# Fitting a minibinder to a loop-rich site on a pyrophosphokinase

How can a small helical protein cover a surface where greasy side chains sit beside charged ones? It must shield the first kind from water without leaving the second short of polar partners. That is the problem at this site, made mostly of loops, on 2-amino-4-hydroxy-6-hydroxymethyldihydropteridine pyrophosphokinase, a folate-pathway enzyme from an unclassified Hyphomicrobium. All structures and outcomes here come from computation, not measurement.

Target: MPKALAGAKCLISLGANVPGRWGAPAATLRRAISILEQNQVFIAACSRIYRTPAHPGAGLMPNFYNAAVIVQTNLPPAGILRLLKKIERMAGRRIKPRWSARPLDLDLIDYGGRILNWPATTRVGSPLVLPHPFMHERGFVLLPLDEIAPHWRHPVLGISVGALIRRDPGLRRGIAQVGQLIL

Starting 64-residue binder: QIETSSEKNAREILAIIKKLFEANGGKDVDKVTSEEFKKELKKKGISEDVAPLARSIAKLLYGK

In silico complex, binder last:
């Protein structure tokens, strides 16, 4: 009997909106996944790519492209957070004058159902907060997760991803599936 | 199976939400103000900065 993969099952949200050093948003998302795999993170599932409006009334601003992955890893929570931050830096930083200028955002949504510092907001020293404190408000997080983990339950709220979306149908507004993350 | 301090804080925040909702007669979750929530958080030693998020959660749990 082969040994099962050890480690924690984690949910990661990915976002890109402007072209960066790795190319267009879809290429940026795919490159981020490749780097995760090179760094002790097994990709168990990938969502499709979703297009999300940048903000309400954002007709002149570029849309975001979002996806989610389920991963397994032996990295501890701080280790995977550090890796996500490193990948963001490798994708590049944007010019400060544009509020939509970041080429890649990676968010740790859940780490094995652990509750850490929830729901603290940011402060100096930016503590790791698990689950992600704003995930329940974000259609661009929940819709990709609903595709690949509809039965995942919020460890504090006790509500599945599917149920979170059903409670606030407005979370779907303006969001559409537009492509595949893994070809 | 000892509850961590983070788990205790999460449970206490949910309890504060329920307490304030019930104190308003189990109605009108929108009438639970940020200031009322900040006062309860302070009594428990929990940062007041979480009040807007806690109100968002209250609407999710008890709103229409």
């Amino acid at each position: 009997m082969p040994k099962a993969l050890a480690g924690a099952k984690c949910l990661i949200s990915l976002g890109a909106n402007v072209p960066g050093r790795w190319g267009a948003p879809a290429a940026t998302l795919r490159r981020a996944i490749s780097i995760l795999e090179q760094n002790q993170v097994f990709i168990a599932a990938c969502s499709r790519i979703y297009r999300t409006p940048a903000h309400p009334g954002a007709g002149l601003m570029p849309n975001f492209y979002n996806a989610a992955v389920i991963v397994q890893t032996n990295l501890p929570p701080a280790g995977i957070l550090r890796l996500l931050k490193k990948i963001e830096r490798m994708a590049g930083r944007r010019i400060k004058p544009r509020w939509s200028a970041r080429p890649l955002d990676l968010d740790l949504i859940d780490y094995g159902g652990r509750i850490l510092n929830w729901p603290a907001t940011t402060r100096v020293g930016s503590p790791l907060v698990l689950p992600h404190p704003f995930m329940h408000e974000r259609g661009f997080v929940l819709l990709p997760l609903d595709e690949i983990a509809p039965h995942w339950r919020h460890p504090v709220l006790g509500i599945s991803v599917g149920a979170l979306i059903r409670r606030d149908p407005g979370l779907r507004r303006g969001i559409a599936q537009v492509g595949q993350l893994i070809l | 199976q000892i509850e961590t301090s983070s788990e205790k804080n999460a449970r206490e925040i949910l309890a504060i939400i329920k307490k304030l909702f019930e104190a308003n007669g189990g109605k009108d979750v929108d009438k639970v103000t940020s200031e009322e929530f900040k006062k309860e958080l302070k009594k428990k030693g929990i940062s007041e900065d979480v009040a807007p998020l806690a109100r968002s959660i209250a609407k999710l749990l008890y709103g229409k």

The binder meets the target through helices 1 and 3. Each step mutates the current lead, initially this starting design, and is compared with it.

## Step 1

What does D49W+L53S+I57L+L61F do to helix 3? Binder L53 rests on target P119, P133, F134 and H136, and I57 on W118 and H136. D49 only grazes T121, and L61 grazes I159 and R167.

Prediction: Affinity is expected to fall sharply, and no reliable complex emerges. Serine may strip away nonpolar contact at 53, though any of the four mutations could be responsible.

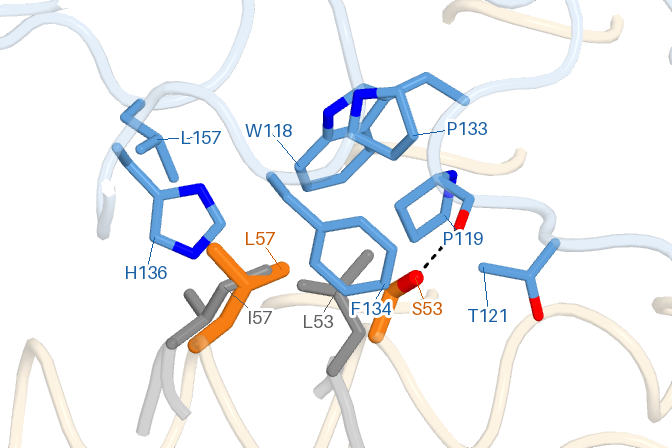
L53S and I57L near target W118, P119, F134 and H136, with old side chains gray, new ones orange and target residues blue. Here and below, any dashes link polar atoms that lie close in one sampled model; the text goes by what most predictions agree on, which may be fewer bonds.

## Step 2

How does L53F+S56Y fare? Binder L53 lies against the target's P119 and F134 region, while S56 hydrogen-bonds to target H136 and E137.

Prediction: The pair is expected to reduce affinity. F53 reaches A120 but loses P133 and H136. Y56 leans on H136 and E137 without the serine's hydrogen bonds, so both rings may be too bulky.

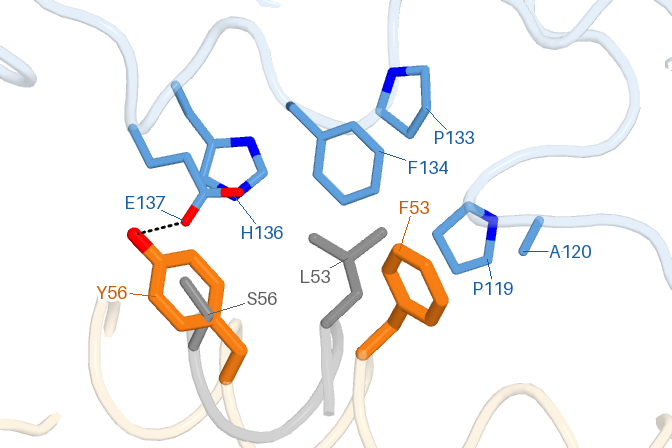
L53F and S56Y with target P119, F134, H136 and E137.

## Step 3

What follows from D49E+L60F? Binder D49 skims target T121. L60 touches H136, L164 and R167, and its backbone hydrogen-bonds to R167.

Prediction: Lower affinity is expected. E49 gains a salt bridge to target R123, F60 adds L157, and the backbone bond to R167 passes to binder L61. These added contacts do not explain the decline.

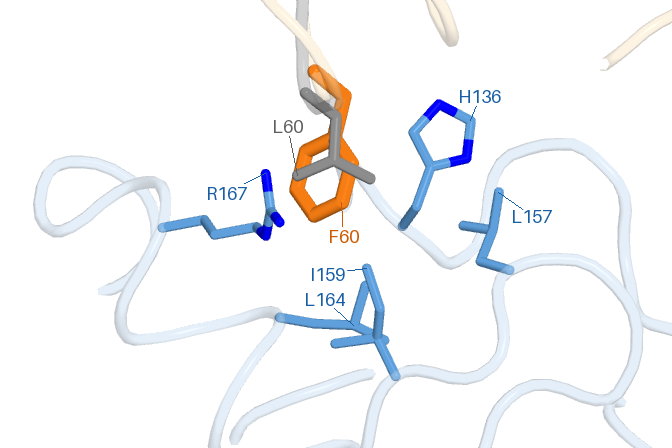
L60F among target H136, L157, L164 and R167.

## Step 4

What about S56E alone, replacing the binder hydroxyl that bonds to target H136 and E137?

Prediction: This is expected to reduce affinity greatly, leaving no dependable binding geometry. Glutamate probably fits poorly because it is longer than serine and brings negative charge toward E137.

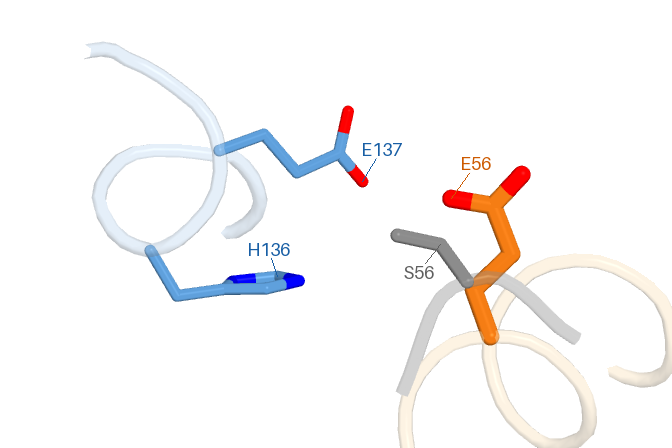
S56E beside target H136 and E137.

## Step 5

How does the binder respond to I13P+L61I? Its I13, in helix 1, contacts target P119, while L61 brushes I159 and R167.

Prediction: A steep loss of affinity is expected, and the binder cannot be placed with confidence. Proline lacks the backbone NH that a helix uses and may distort helix 1, but its effect is not isolated.

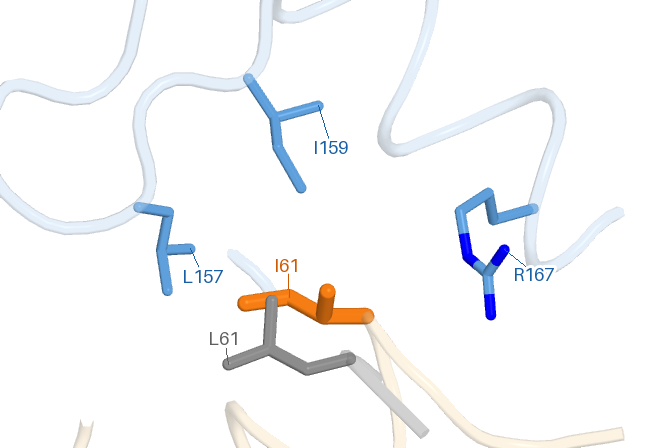
L61I near target L157, I159 and R167.

## Step 6

What comes of S6T+S56Y? Binder S6 touches target I115 and L116 and hydrogen-bonds to the N117 backbone. S56 bonds to H136 and E137.

Prediction: Affinity is expected to drop heavily, with no trustworthy complex. Tyrosine again removes the small hydroxyl side chain at 56, and threonine's extra methyl may crowd the target loop.

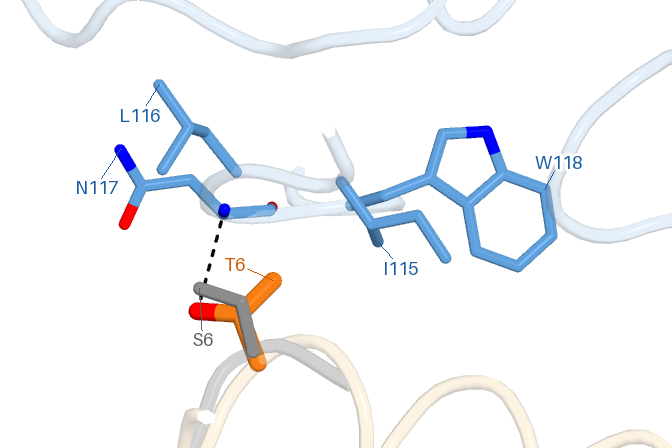
S6T beside target I115, L116, N117 and W118.

## Step 7

Where does I13K+I57M lead? Binder I13 covers target P119, and I57 meets W118 and H136.

Prediction: The pair is expected to reduce affinity severely, and the binding arrangement is left uncertain. Lysine's charge may sit badly against proline, or flexible methionine may fit less well than isoleucine.

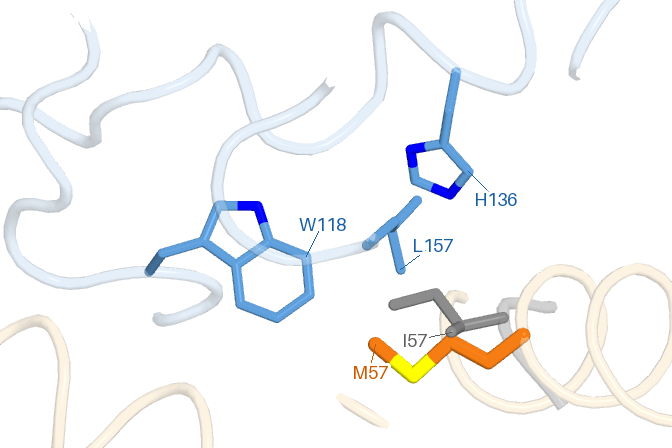
I57M near target W118, H136 and L157.

## Step 8

What does L60V do? Binder L60 contacts target H136, L164 and R167, with a backbone hydrogen bond to R167.

Prediction: It is expected to enhance affinity, and this design becomes the current lead. V60 keeps H136, L164 and the hydrogen bond, and trades packing against R167 for L157. Given the result with phenylalanine, a compact side chain probably seats helix 3 more comfortably.

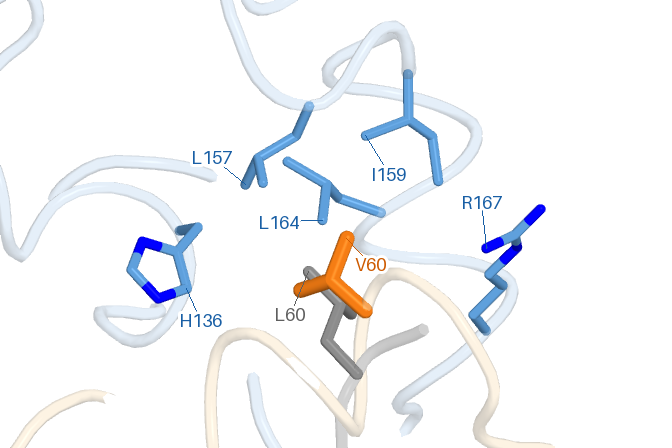
L60V among target H136, L157, L164 and R167.

## Step 9

What is the effect of I13T+D30S+V50A+L53V? Binder I13 and V50 touch target P119, and L53 spans P119, P133 and F134. D30, in a loop, has no lasting target contact.

Prediction: Together they are expected to enhance affinity, and all four carry forward. A50 and V53 keep their partners, T13 adds W118, and S30 stays out of contact. Binder I57 picks up H136 and L157, while V60 loses L157 and L164. Smaller side chains may let the helices settle around P119, though no single mutation can be credited.

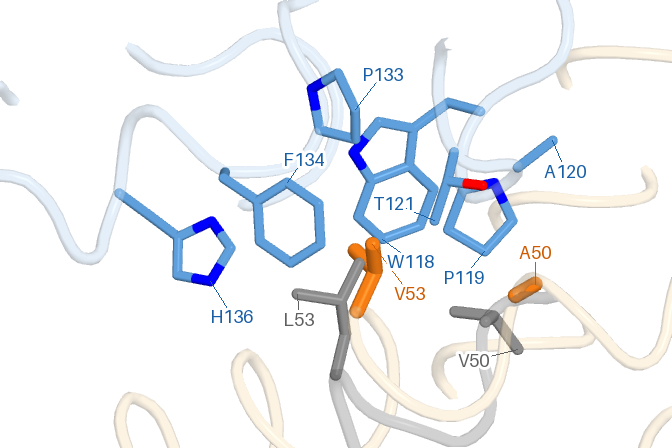
L53V and V50A around target W118, P119, P133 and F134.

## Step 10

Does L14M change anything? Binder L14, in helix 1, rests against target V156.

Prediction: Affinity is expected to stay about the same, so the current lead stands. M14 keeps V156 and adds L157, but binder V60 loses H136 and its bond to R167. Gain and loss may cancel.

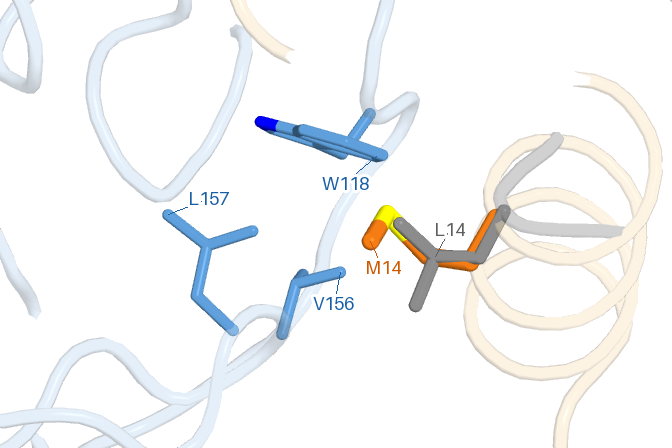
L14M near target W118, V156 and L157.

## Step 11

How does S6V+T13F+L14H+V53I compare? Binder S6 holds the target's I115 to N117 stretch, and T13 touches W118 and P119. L14 meets V156, and V53 meets P119, P133 and F134.

Prediction: Much weaker affinity is expected, without a credible bound structure. Possible causes include the lost hydroxyl at 6, polar histidine facing V156, and added bulk around P119.

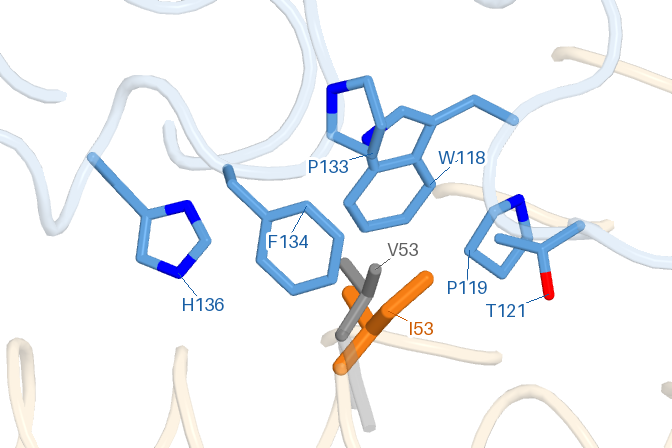
V53I near target P119, P133 and F134.

## Step 12

What happens with E7V+T13F+V60L+L61F? Binder E7 touches target I115, and T13 touches W118 and P119. V60 contacts H136 and bonds to R167, while L61 skirts L157, I159 and R167.

Prediction: The set is expected to reduce affinity. V7 and F13 keep their partners, and F61 settles against L157 and I159. L60 meets L164 and R167 but loses H136 and the hydrogen bond. Binder A50 leaves P119 and V53 leaves P133, suggesting that the added bulk displaces helix 3.

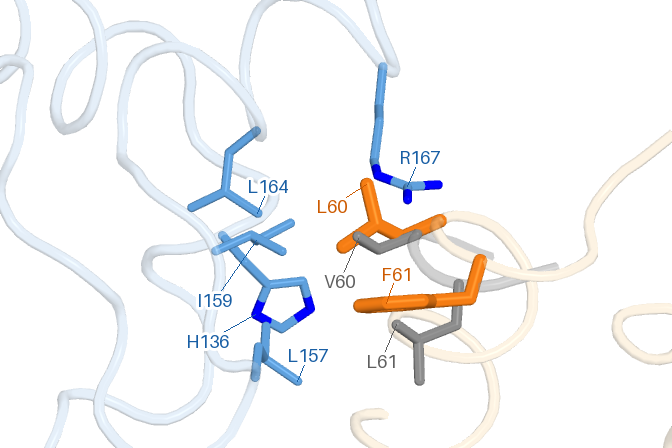
V60L and L61F with target H136, L157, I159, L164 and R167.

## Step 13

And E7D+A50L+V53I+L61V? Binder E7 contacts target I115, A50 contacts P119, and V53 contacts P119, P133 and F134. L61 lightly meets L157, I159 and R167.

Prediction: A large reduction in affinity is expected. D7 keeps I115, V61 remains marginal, and L50 adds A120, but I53 retains only F134. Although binder V60 regains L157 and L164, S6 loses I115 and its N117 bond, and I57 loses H136. Crowding near P119 may shift the whole binder.

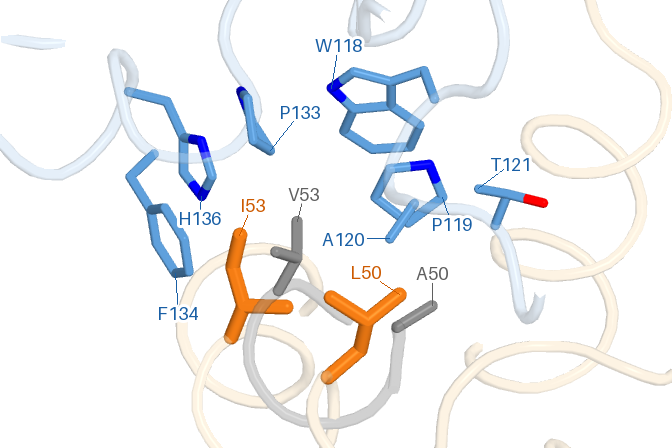
V53I and A50L near target P119, A120, P133 and F134.

## Step 14

What does A10P+I57V bring? Binder A10 sits against target W118 and V156, and I57 against W118, H136 and L157.

Prediction: The pair is expected to enhance affinity and joins the current lead. Both residues keep their partners. Binder P52 gains F134 and S56 now also nestles against H136, while S6 and E7 lose their packing at I115, and S6 at L116. Valine may let helix 3 sit closer, and proline may be tolerated this early in helix 1, but their contributions cannot be separated.

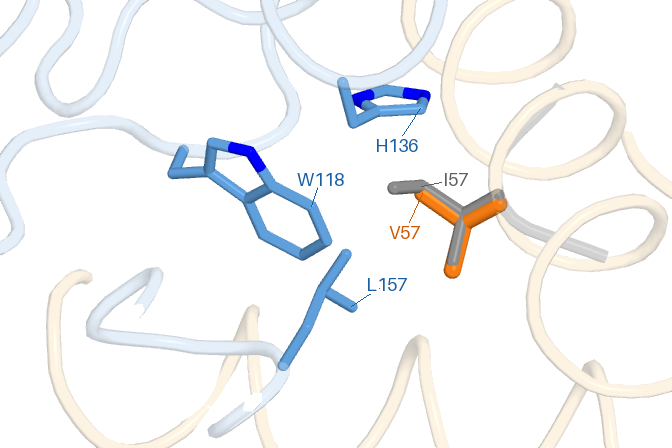
I57V with target W118, H136 and L157.

## Step 15

What results from L14F, at the binder leucine facing target V156?

Prediction: Affinity is expected to decline markedly. F14 keeps V156 and adds L157, but binder P10 loses V156, T13 loses P119 and V57 loses H136. The rigid ring probably pushes its neighbours away, where flexible methionine could adapt.

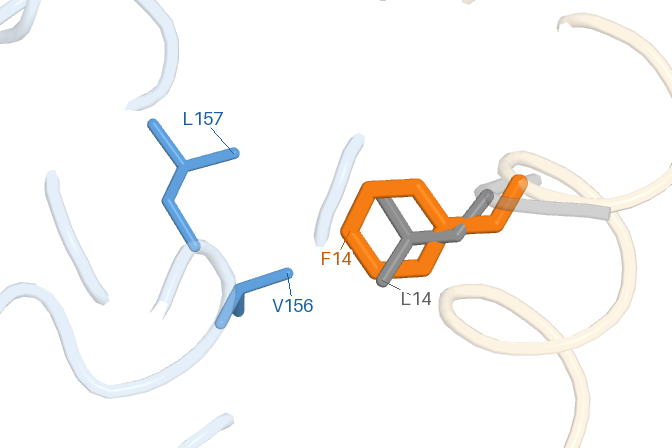
L14F beside target V156 and L157.

## What the target wants

The best design comes from step 14 and carries A10P+I13T+D30S+V50A+L53V+I57V+L60V. Its interface is modelled with confidence, and its predicted affinity is far above that of the start.

Final binder: QIETSSEKNPRETLAIIKKLFEANGGKDVSKVTSEEFKKELKKKGISEDAAPVARSVAKVLYGK

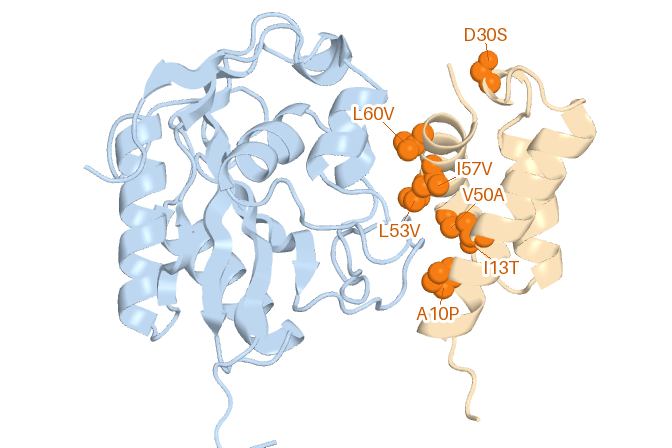
The final complex, with the target pale blue, the binder pale orange and side chains that differ from the start shown as orange spheres.

The predictions favor compact side chains around target W118 and P119. In helix 1, binder P10 and T13 cover W118, and L14 meets V156, where methionine also serves. In helix 3, A50 touches P119, P52 touches F134, V53 spans W118, P119, P133 and F134, and V57 meets W118, H136 and L157. Most of these preferences come from combined mutations, so they are best read as a pattern.

The favored polar anchors are also small. Binder S6 now hydrogen-bonds to the target's I115 backbone, S56 to H136 and E137, and the backbone of V60 to R167.

The clearest things to avoid are glutamate at 56 and phenylalanine at 14, each predicted to be very costly alone. Tyrosine at 56 and enlarged side chains at 50, 53 and 60 appear only in less favorable combinations. At this site, an extra contact seems worthwhile only if neighbouring residues keep their fit.